# Problems in Binder Design: A Minibinder Against an IS110 Family Transposase

The target is an IS110 family transposase from Gammaproteobacteria.

Target sequence: MEMVSNFAGIDVASRWLDICLNDGSVERIDNSFTAITEWVASLPQVTAIAMEATGRYHSLLASIAFQHGHTVYVLNPRAVYYYAVGIGRRQKSDKADAAVIRRYLCNEHDNLKPWKPATANQELIKMLTNHRASVVNVNST

Starting binder, the first parent sequence: MRLSFPELLREARRILRDPRGFRERAERFLEELSRHDDRPTRAVVRLVRRAFERGNHRVGILFAIHFLETQ

Co-folded model of the target and the binder:
């Protein structure tokens, strides 16, 4: 029986990630390659990292965390919403959203399927959708 | 003498273009990148190394290119 001792809930927005860790504090970082890479590298052990599917804004975090070796969960926003209602929380606060996501993960991880990228090309496309240089890199050189 | 970031970017792009000895050239590239000791570069080196350990060398090089393009 594998014990998962580190749980992170991430409230994903276009410019920011709000991170709730085991200690319950919330930290904000840029939703950028460098900030995400530094944060993921700072984690001392394999961490279960949960985020809601938010179109494409979660893809960079999900891909970087997965490749670093963490366990990634991309959650159904409706499931998280109804969980929050059931525990009496409102979904309008960024900090409460990350804490709710973490709490959901802690309670439900045994019933959740970890996320993995479908292919390397899809992962590449997701990374490059947030970057102006995508056309130059692979096909033109 | 260690390679500059522009030199590293050119090397990473060359690695993607030429399939000959891809894994070996990717590993040498990571060794050269790792000679930089600033905190953001160390974090990217760890990420790329993890990708290589999982057999995802192309993904690792793409991570490095993305990083270097923003420097």

Everything said here about binding, structures and outcomes alike, is computed rather than measured.

## 1. Arg58Ala

How would binding to the target shift if the binder took on Arg58Ala? It would probably weaken.

Arg58 lies on helix 4 and makes no lasting contact with the target in the parent sequence; Ala58 makes none either. Elsewhere in the model, binder Arg50 gains a hydrogen bond to the backbone of target His68, while binder Arg39 loses its salt bridge with target Glu38. These mixed changes do not clearly explain the result. The parent sequence keeps Arg58.

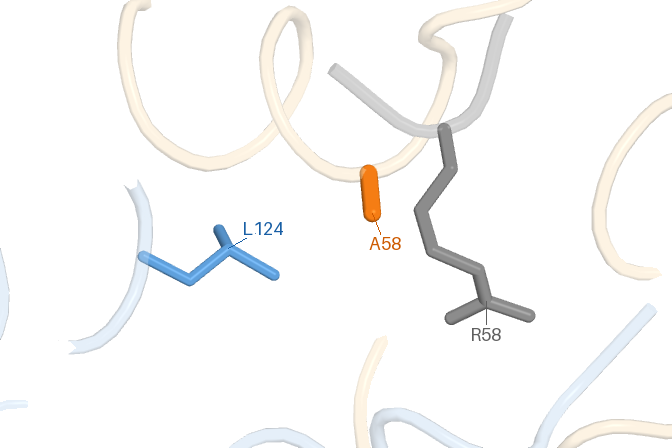
Close-up of Arg58Ala near target Leu124, with the old side chain in gray, the new one in orange and the target in blue. Here and below, any dashes link polar atoms that lie close in one sampled model; the description keeps to bonds found in a majority of the models.

## 2. His66Trp

What happens to affinity for the target when His66Trp is introduced into the binder? Affinity is predicted to fall.

His66, on helix 4, rests against target Phe33. Trp66 keeps that contact and adds Leu60, Met127 and His131, so the contact list grows while the prediction worsens. The contacts alone don't account for this; perhaps so large a side chain fits at some cost. His66 stays.

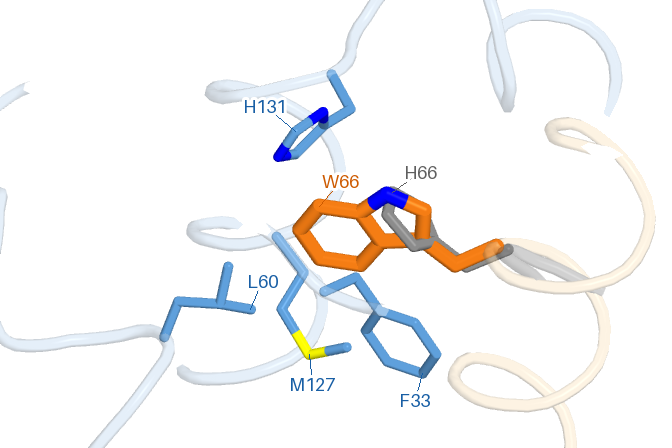
Close-up of His66Trp with target Phe33, Leu60, Met127 and His131.

## 3. Phe67Ile

Assume Phe67Ile were introduced. Is binding to the target predicted to drop? Yes, and by a large margin.

Phe67, near the end of helix 4, lies against target Phe33, one aromatic ring meeting another. With Ile67 the model no longer places the binder reliably, so no new contacts can be read. Ile is greasy but has no ring, and losing that aromatic partner for Phe33 may be what hurts. Phe67 stays.

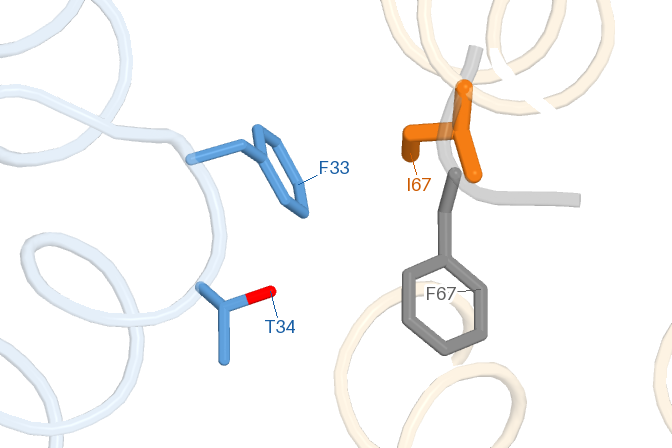
Close-up of Phe67Ile with target Phe33 and Thr34.

## 4. His66Lys

Would His66Lys be a gain or a loss for binding to the target? A loss, by prediction.

Lys66 still touches target Phe33 and also reaches Leu128. Around it, binder Val59, Leu62 and Phe63 pick up contacts with target Leu124 or Leu128, but binder Leu47 loses Phe33 and binder Arg54 loses Phe66. A likely reason for the loss is that Lys brings a positive charge to a largely nonpolar patch. The parent sequence is unchanged.

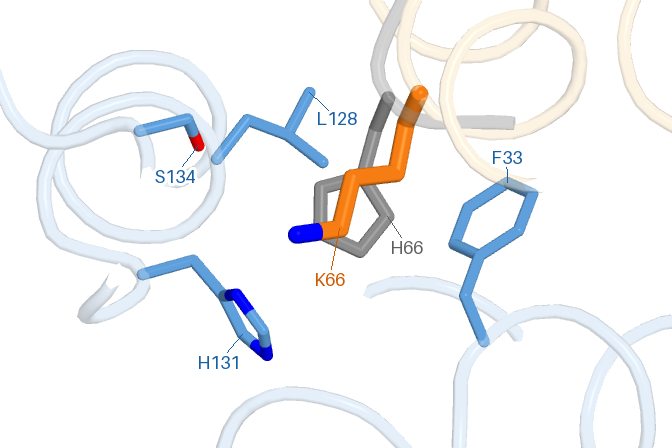
Close-up of His66Lys with target Phe33, Leu128, His131 and Ser134.

## 5. Phe63Tyr

Choose one label for Phe63Tyr: beneficial, detrimental, or neutral. Detrimental, and strongly so in the prediction.

Phe63 sits on helix 4 among target Phe33, Ile64, Gln67 and Met127. Tyr63 differs only by a hydroxyl group, yet the model loses its grip on how the binder docks. The inference is that this mostly greasy site has little room or use for an added polar group. Phe63 stays.

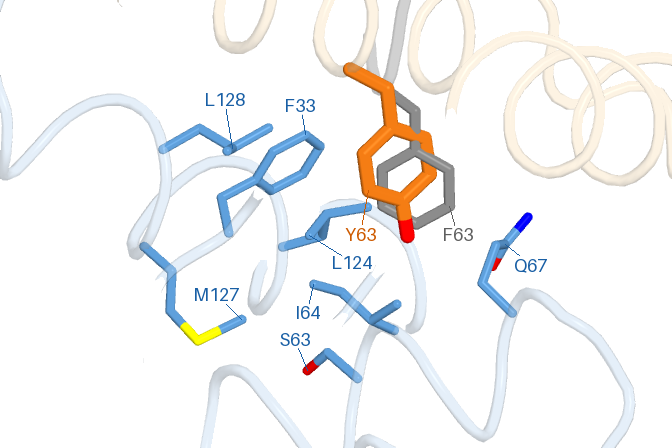
Close-up of Phe63Tyr with target Phe33, Ser63, Ile64, Gln67, Leu124, Met127 and Leu128.

## 6. His66Met

How would binding to the target shift if the binder took on His66Met? It would probably strengthen.

Met66 keeps the contact with target Phe33 and adds one with His131. Binder Arg50 gains a hydrogen bond to the backbone of target His68, and binder Asn56 now lies against Gln67, though the Arg39 salt bridge with Glu38 disappears from this model. Met is nonpolar, uncharged and slimmer than Trp, which plausibly suits the surface around Phe33. Met66 is carried forward into the new parent sequence.

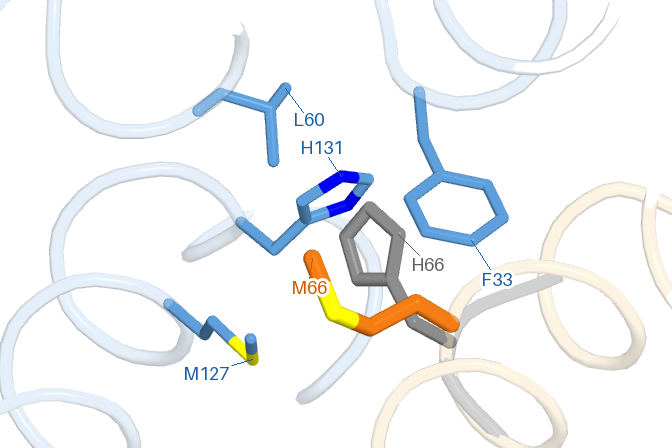
Close-up of His66Met with target Phe33, Leu60, Met127 and His131.

## 7. Ala51Thr

What happens to affinity for the target when Ala51Thr is introduced into the binder? Affinity is predicted to rise.

Ala51, on helix 3, only grazes target Gln67. Thr51 makes a fuller contact with it, and on helix 4 binder Val59 gains Glu123 while Leu62 gains Met127. The simplest inference is that Thr, slightly larger than Ala, fills space beside Gln67. Thr51 joins Met66 in the parent sequence.

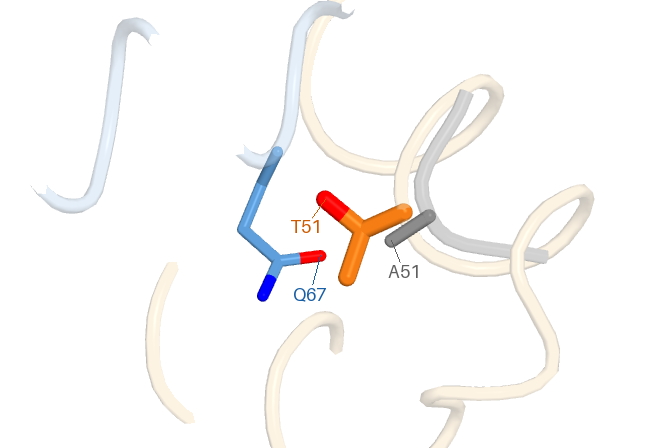
Close-up of Ala51Thr with target Gln67.

## 8. Phe67Val and Glu69Asp

Assume Phe67Val and Glu69Asp were introduced together. Is binding to the target predicted to drop? Yes, heavily.

In the parent sequence, Phe67 lies against target Phe33 and Glu69 hydrogen-bonds to target His131. With both substitutions the docking is no longer modelled dependably. Val67 lacks a ring, as Ile67 did, and Asp69 is shorter than Glu, so either change could do harm; the pair can't say how the damage is shared. Neither is kept.

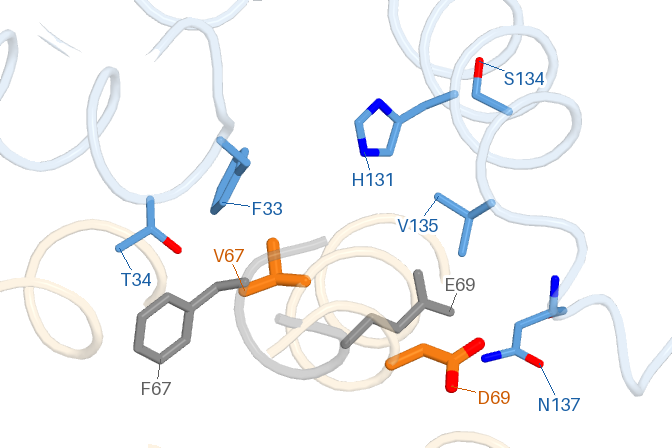
Close-up of Phe67Val and Glu69Asp with target Phe33, Thr34, His131, Ser134, Val135 and Asn137.

## 9. Pro40Arg

Would Pro40Arg be a gain or a loss for binding to the target? Neither one; the prediction stays about level.

Pro40, on helix 3, leans on target Glu38. Arg40 holds that contact, adds Thr34 and forms a salt bridge with Glu38, as opposite charges should allow. Meanwhile binder Val59 loses Gln67 and Glu123, and binder Leu62 loses Leu124. Perhaps the gain at one end is offset by losses at the other. Pro40 stays.

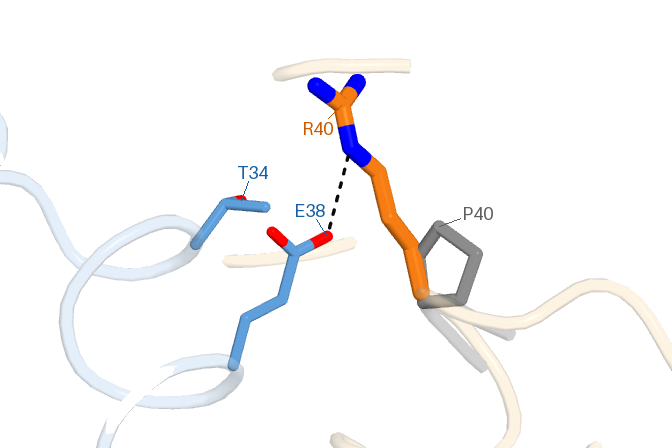
Close-up of Pro40Arg with target Thr34 and Glu38.

## 10. Arg54Tyr and Asn56Phe

Choose one label for Arg54Tyr with Asn56Phe: beneficial, detrimental, or neutral. Detrimental, with a large predicted loss.

Arg54, on helix 3, lies along target Phe66 and Gln67, and Asn56, in the loop that follows, hydrogen-bonds to Gln67. The variant has no trustworthy docked arrangement. Phe56 cannot replace a side-chain hydrogen bond, which may matter, but the two substitutions can't be judged apart. Both original residues stay.

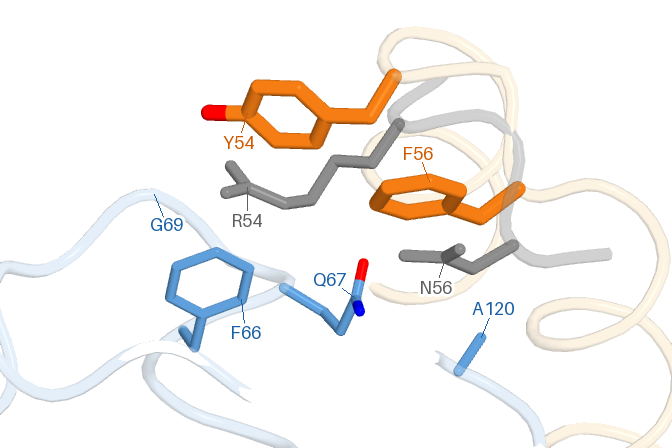
Close-up of Arg54Tyr and Asn56Phe with target Phe66, Gln67, Gly69 and Ala120.

## 11. Leu47Thr and Arg54Lys

How would binding to the target shift if the binder took on Leu47Thr and Arg54Lys? It would probably weaken a great deal.

Leu47, on helix 3, touches target Phe33, Thr37, Ile64, Gln67 and His68, while Arg54 covers Phe66 and Gln67. Once more, the model cannot settle on a docked position. Thr47 is smaller and more polar than Leu, a poor substitute on paper for so broad a contact, though Lys54 may share the blame. The parent sequence is unchanged.

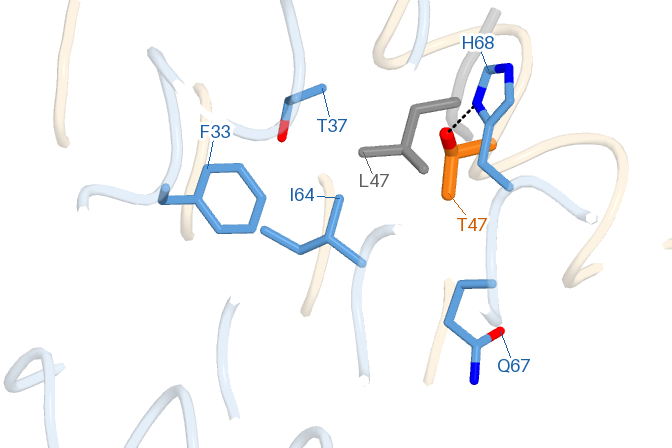
Close-up of Leu47Thr with target Phe33, Thr37, Ile64, Gln67 and His68.

## 12. Arg54Ile

What happens to affinity for the target when Arg54Ile is introduced into the binder? Affinity is predicted to fall.

Here position 54 changes alone. Arg54 spans target Phe66 and Gln67; Ile54 merely brushes Gln67, and binder Val59 loses Glu123. Ile is shorter and carries no charge, so lost reach is a reasonable explanation. Arg54 stays.

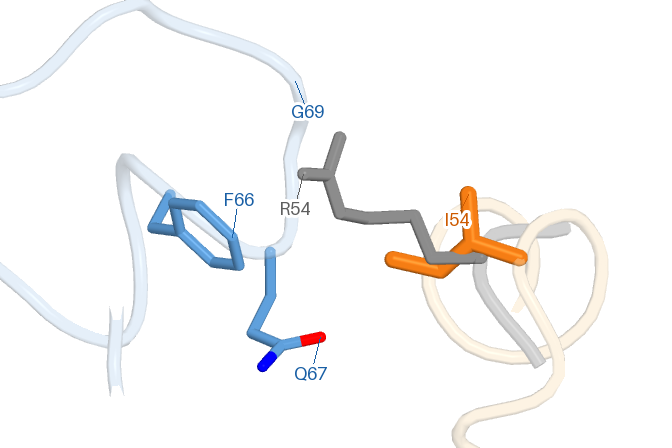
Close-up of Arg54Ile with target Phe66, Gln67 and Gly69.

## 13. Arg39Glu

Assume Arg39Glu were introduced. Is binding to the target predicted to drop? Yes, by a wide margin.

Arg39, on helix 3, pairs with target Glu38 in a salt bridge. Glu39 has no lasting contact, and binder Arg46 also loses its hydrogen bond to the backbone of target Ala41. New contacts by binder Val59 and Phe63 don't rescue the prediction. Putting a negative charge near Glu38 probably replaces attraction with repulsion. Arg39 stays.

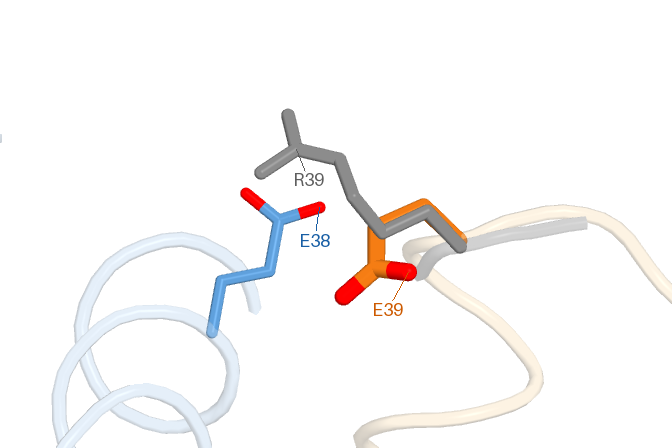
Close-up of Arg39Glu with target Glu38.

## 14. Arg58His and Gln71Tyr

Would Arg58His with Gln71Tyr be a gain or a loss for binding to the target? A loss, by prediction.

Arg58 just grazes target Leu124, and His58 does the same. Gln71, at the binder's tail end, has no steady partner; Tyr71 makes only glancing contact with Thr34. Binder Val59 loses Glu123. These small shifts don't explain the result, nor does the pair show which substitution matters. Neither is kept.

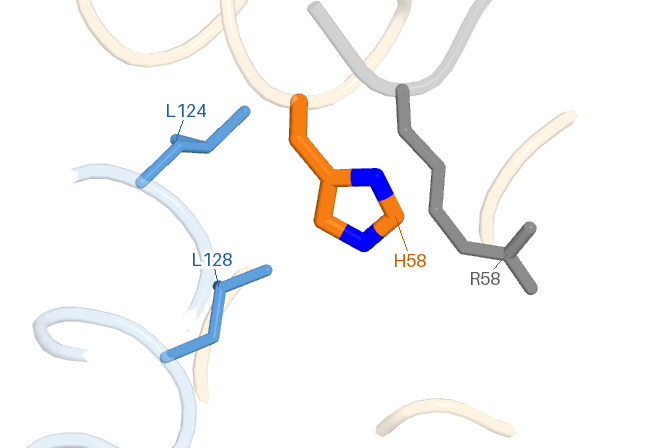
Close-up of Arg58His with target Leu124 and Leu128.

## 15. Leu62Tyr

Choose one label for Leu62Tyr: beneficial, detrimental, or neutral. Neutral, as far as the prediction can tell.

Leu62, on helix 4, touches target Leu124, Met127 and Leu128, and Tyr62 touches the same three. Nearby, binder Val59 trades Glu123 for Ala120. Tyr's ring probably offers enough nonpolar surface to stand in for Leu here. With no clear gain, Leu62 stays.

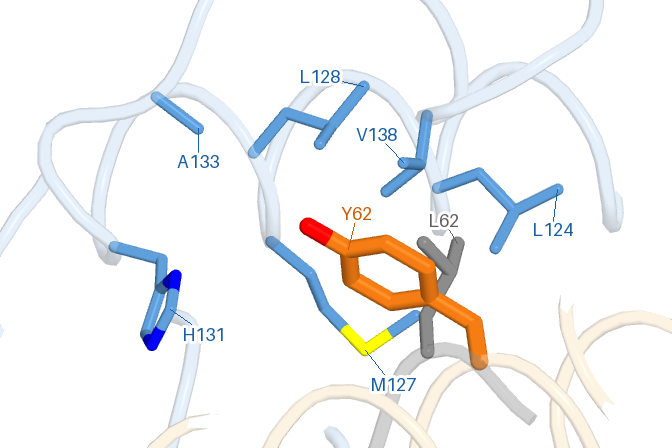
Close-up of Leu62Tyr with target Leu124, Met127, Leu128, His131, Ala133 and Val138.

## 16. Phe67Arg

How would binding to the target shift if the binder took on Phe67Arg? It would probably weaken.

Arg67 still lies against target Phe33, so the contact survives while its character changes: a charged chain replaces an aromatic ring, which is the likely drawback. Binder Val44, Val59 and Met66 gain contacts with Phe33, Leu124 and Leu128 respectively, but Val59 loses Glu123 and Leu62 loses Met127. Phe67 stays.

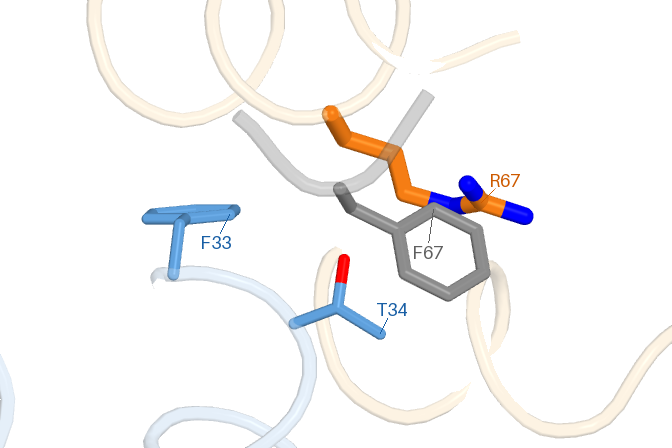
Close-up of Phe67Arg with target Phe33 and Thr34.

## 17. Val59Ile and Phe67Tyr

What happens to affinity for the target when Val59Ile and Phe67Tyr are introduced into the binder? Affinity is predicted to rise.

Val59, on helix 4, touches target Gln67, Glu123 and Met127. Ile59 keeps all three and adds Ala120 and Leu124, as a slightly larger nonpolar side chain might. Tyr67 keeps both the ring and the contact with Phe33. The added contacts are at position 59, but the two substitutions were not separated, so the credit is shared. Both join Met66 and Thr51 in the parent sequence.

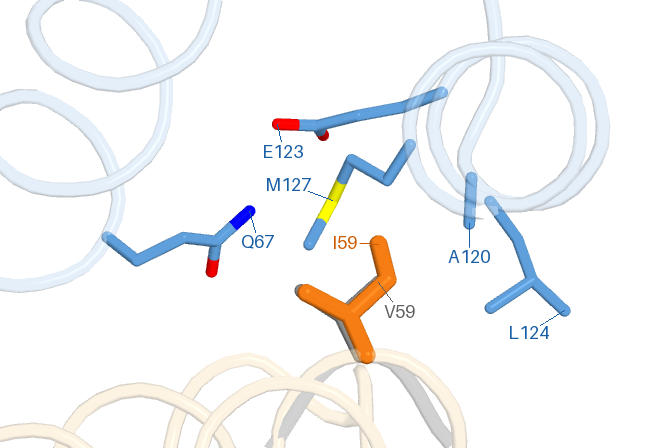
Close-up of Val59Ile with target Gln67, Ala120, Glu123, Leu124 and Met127.

## 18. Pro40Ala and Asn56Glu

Assume Pro40Ala and Asn56Glu were introduced together. Is binding to the target predicted to drop? Yes, steeply.

Ala40 still touches target Glu38. Glu56, however, gives up Asn56's hydrogen bond to Gln67 and only skims Ala120, while binder Arg54 loses Phe66 and binder Ile59 loses Glu123. The lost hydrogen bond is one plausible contributor, but the pair leaves the cause open. Pro40 and Asn56 stay.

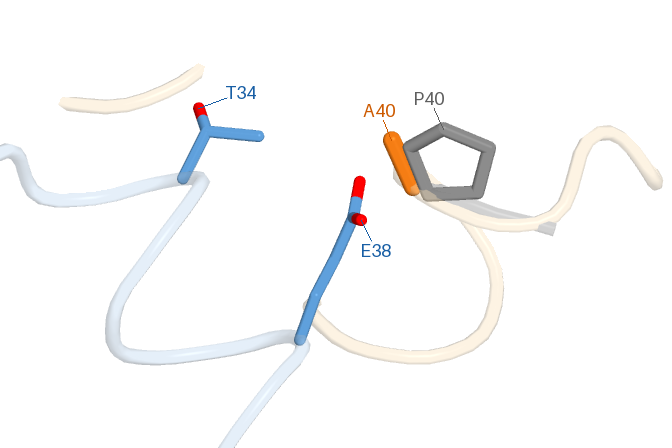
Close-up of Pro40Ala with target Thr34 and Glu38.

## 19. Met66Arg and Tyr67Phe

Would Met66Arg with Tyr67Phe be a gain or a loss for binding to the target? A loss, and a large one in the prediction.

Met66 touches target Phe33, Met127 and His131; Arg66 keeps only Phe33. Phe67 holds the same Phe33 contact as Tyr67. Binder Ile59 also loses Glu123 and Met127. A charge at position 66 again looks unwelcome, as with Lys66, though this pair doesn't isolate it. Neither substitution is kept.

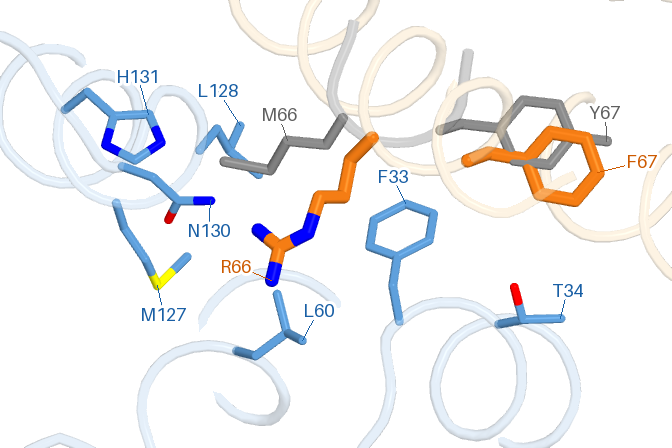
Close-up of Met66Arg and Tyr67Phe with target Phe33, Thr34, Leu60, Met127, Leu128, Asn130 and His131.

## The final design

The best design overall is the parent sequence carrying Ala51Thr, Val59Ile, His66Met and Phe67Tyr. It is predicted to bind far better than the starting binder.

Final sequence: MRLSFPELLREARRILRDPRGFRERAERFLEELSRHDDRPTRAVVRLVRRTFERGNHRIGILFAIMYLETQ

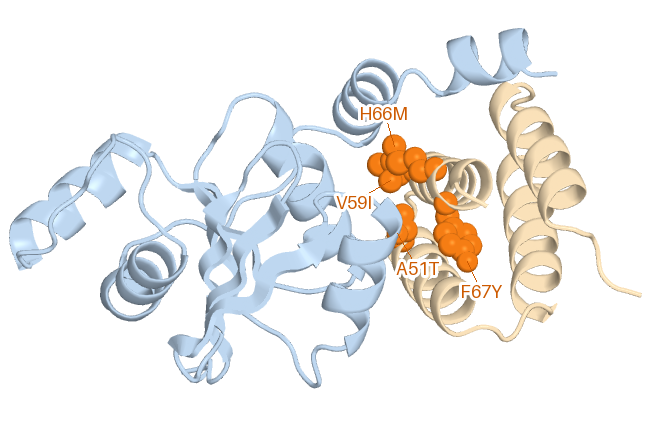
The whole final complex, target pale blue and binder pale orange, with the side chains that differ from the start as orange spheres.

## What this target wants from a binder

The predictions favor a nonpolar core on two binder helices, centered on target Phe33 and its neighbors. Position 63 wants Phe; even Tyr is predicted to cost heavily. Position 67 wants an aromatic ring: Phe and Tyr both serve, while Ile and Arg each lose ground. Position 66 favors Met over His, Trp or Lys, so nonpolar character helps but bulk does not. Position 62 accepts Leu or Tyr. Leu47 touches much of the same core and is probably worth keeping, though it was tested only alongside another change.

Around that core, polar and charged side chains have specific work. Position 39 wants a positive charge facing target Glu38, and a negative one should be avoided. Position 54 favors Arg, long enough to cover Phe66 and Gln67. Thr at position 51 adds useful contact with Gln67. Position 40 tolerates Arg as well as Pro. Arg58 is best left alone, although its contacts don't show why.

Some lessons stay tentative because the edits came in pairs: Ile at position 59 looks favorable, and Asn56 and Glu69 look worth keeping for their hydrogen bonds to Gln67 and His131. One caution applies throughout: more contacts did not always mean a better prediction, as Trp66 shows, so the kind of side chain matters as much as how much it touches.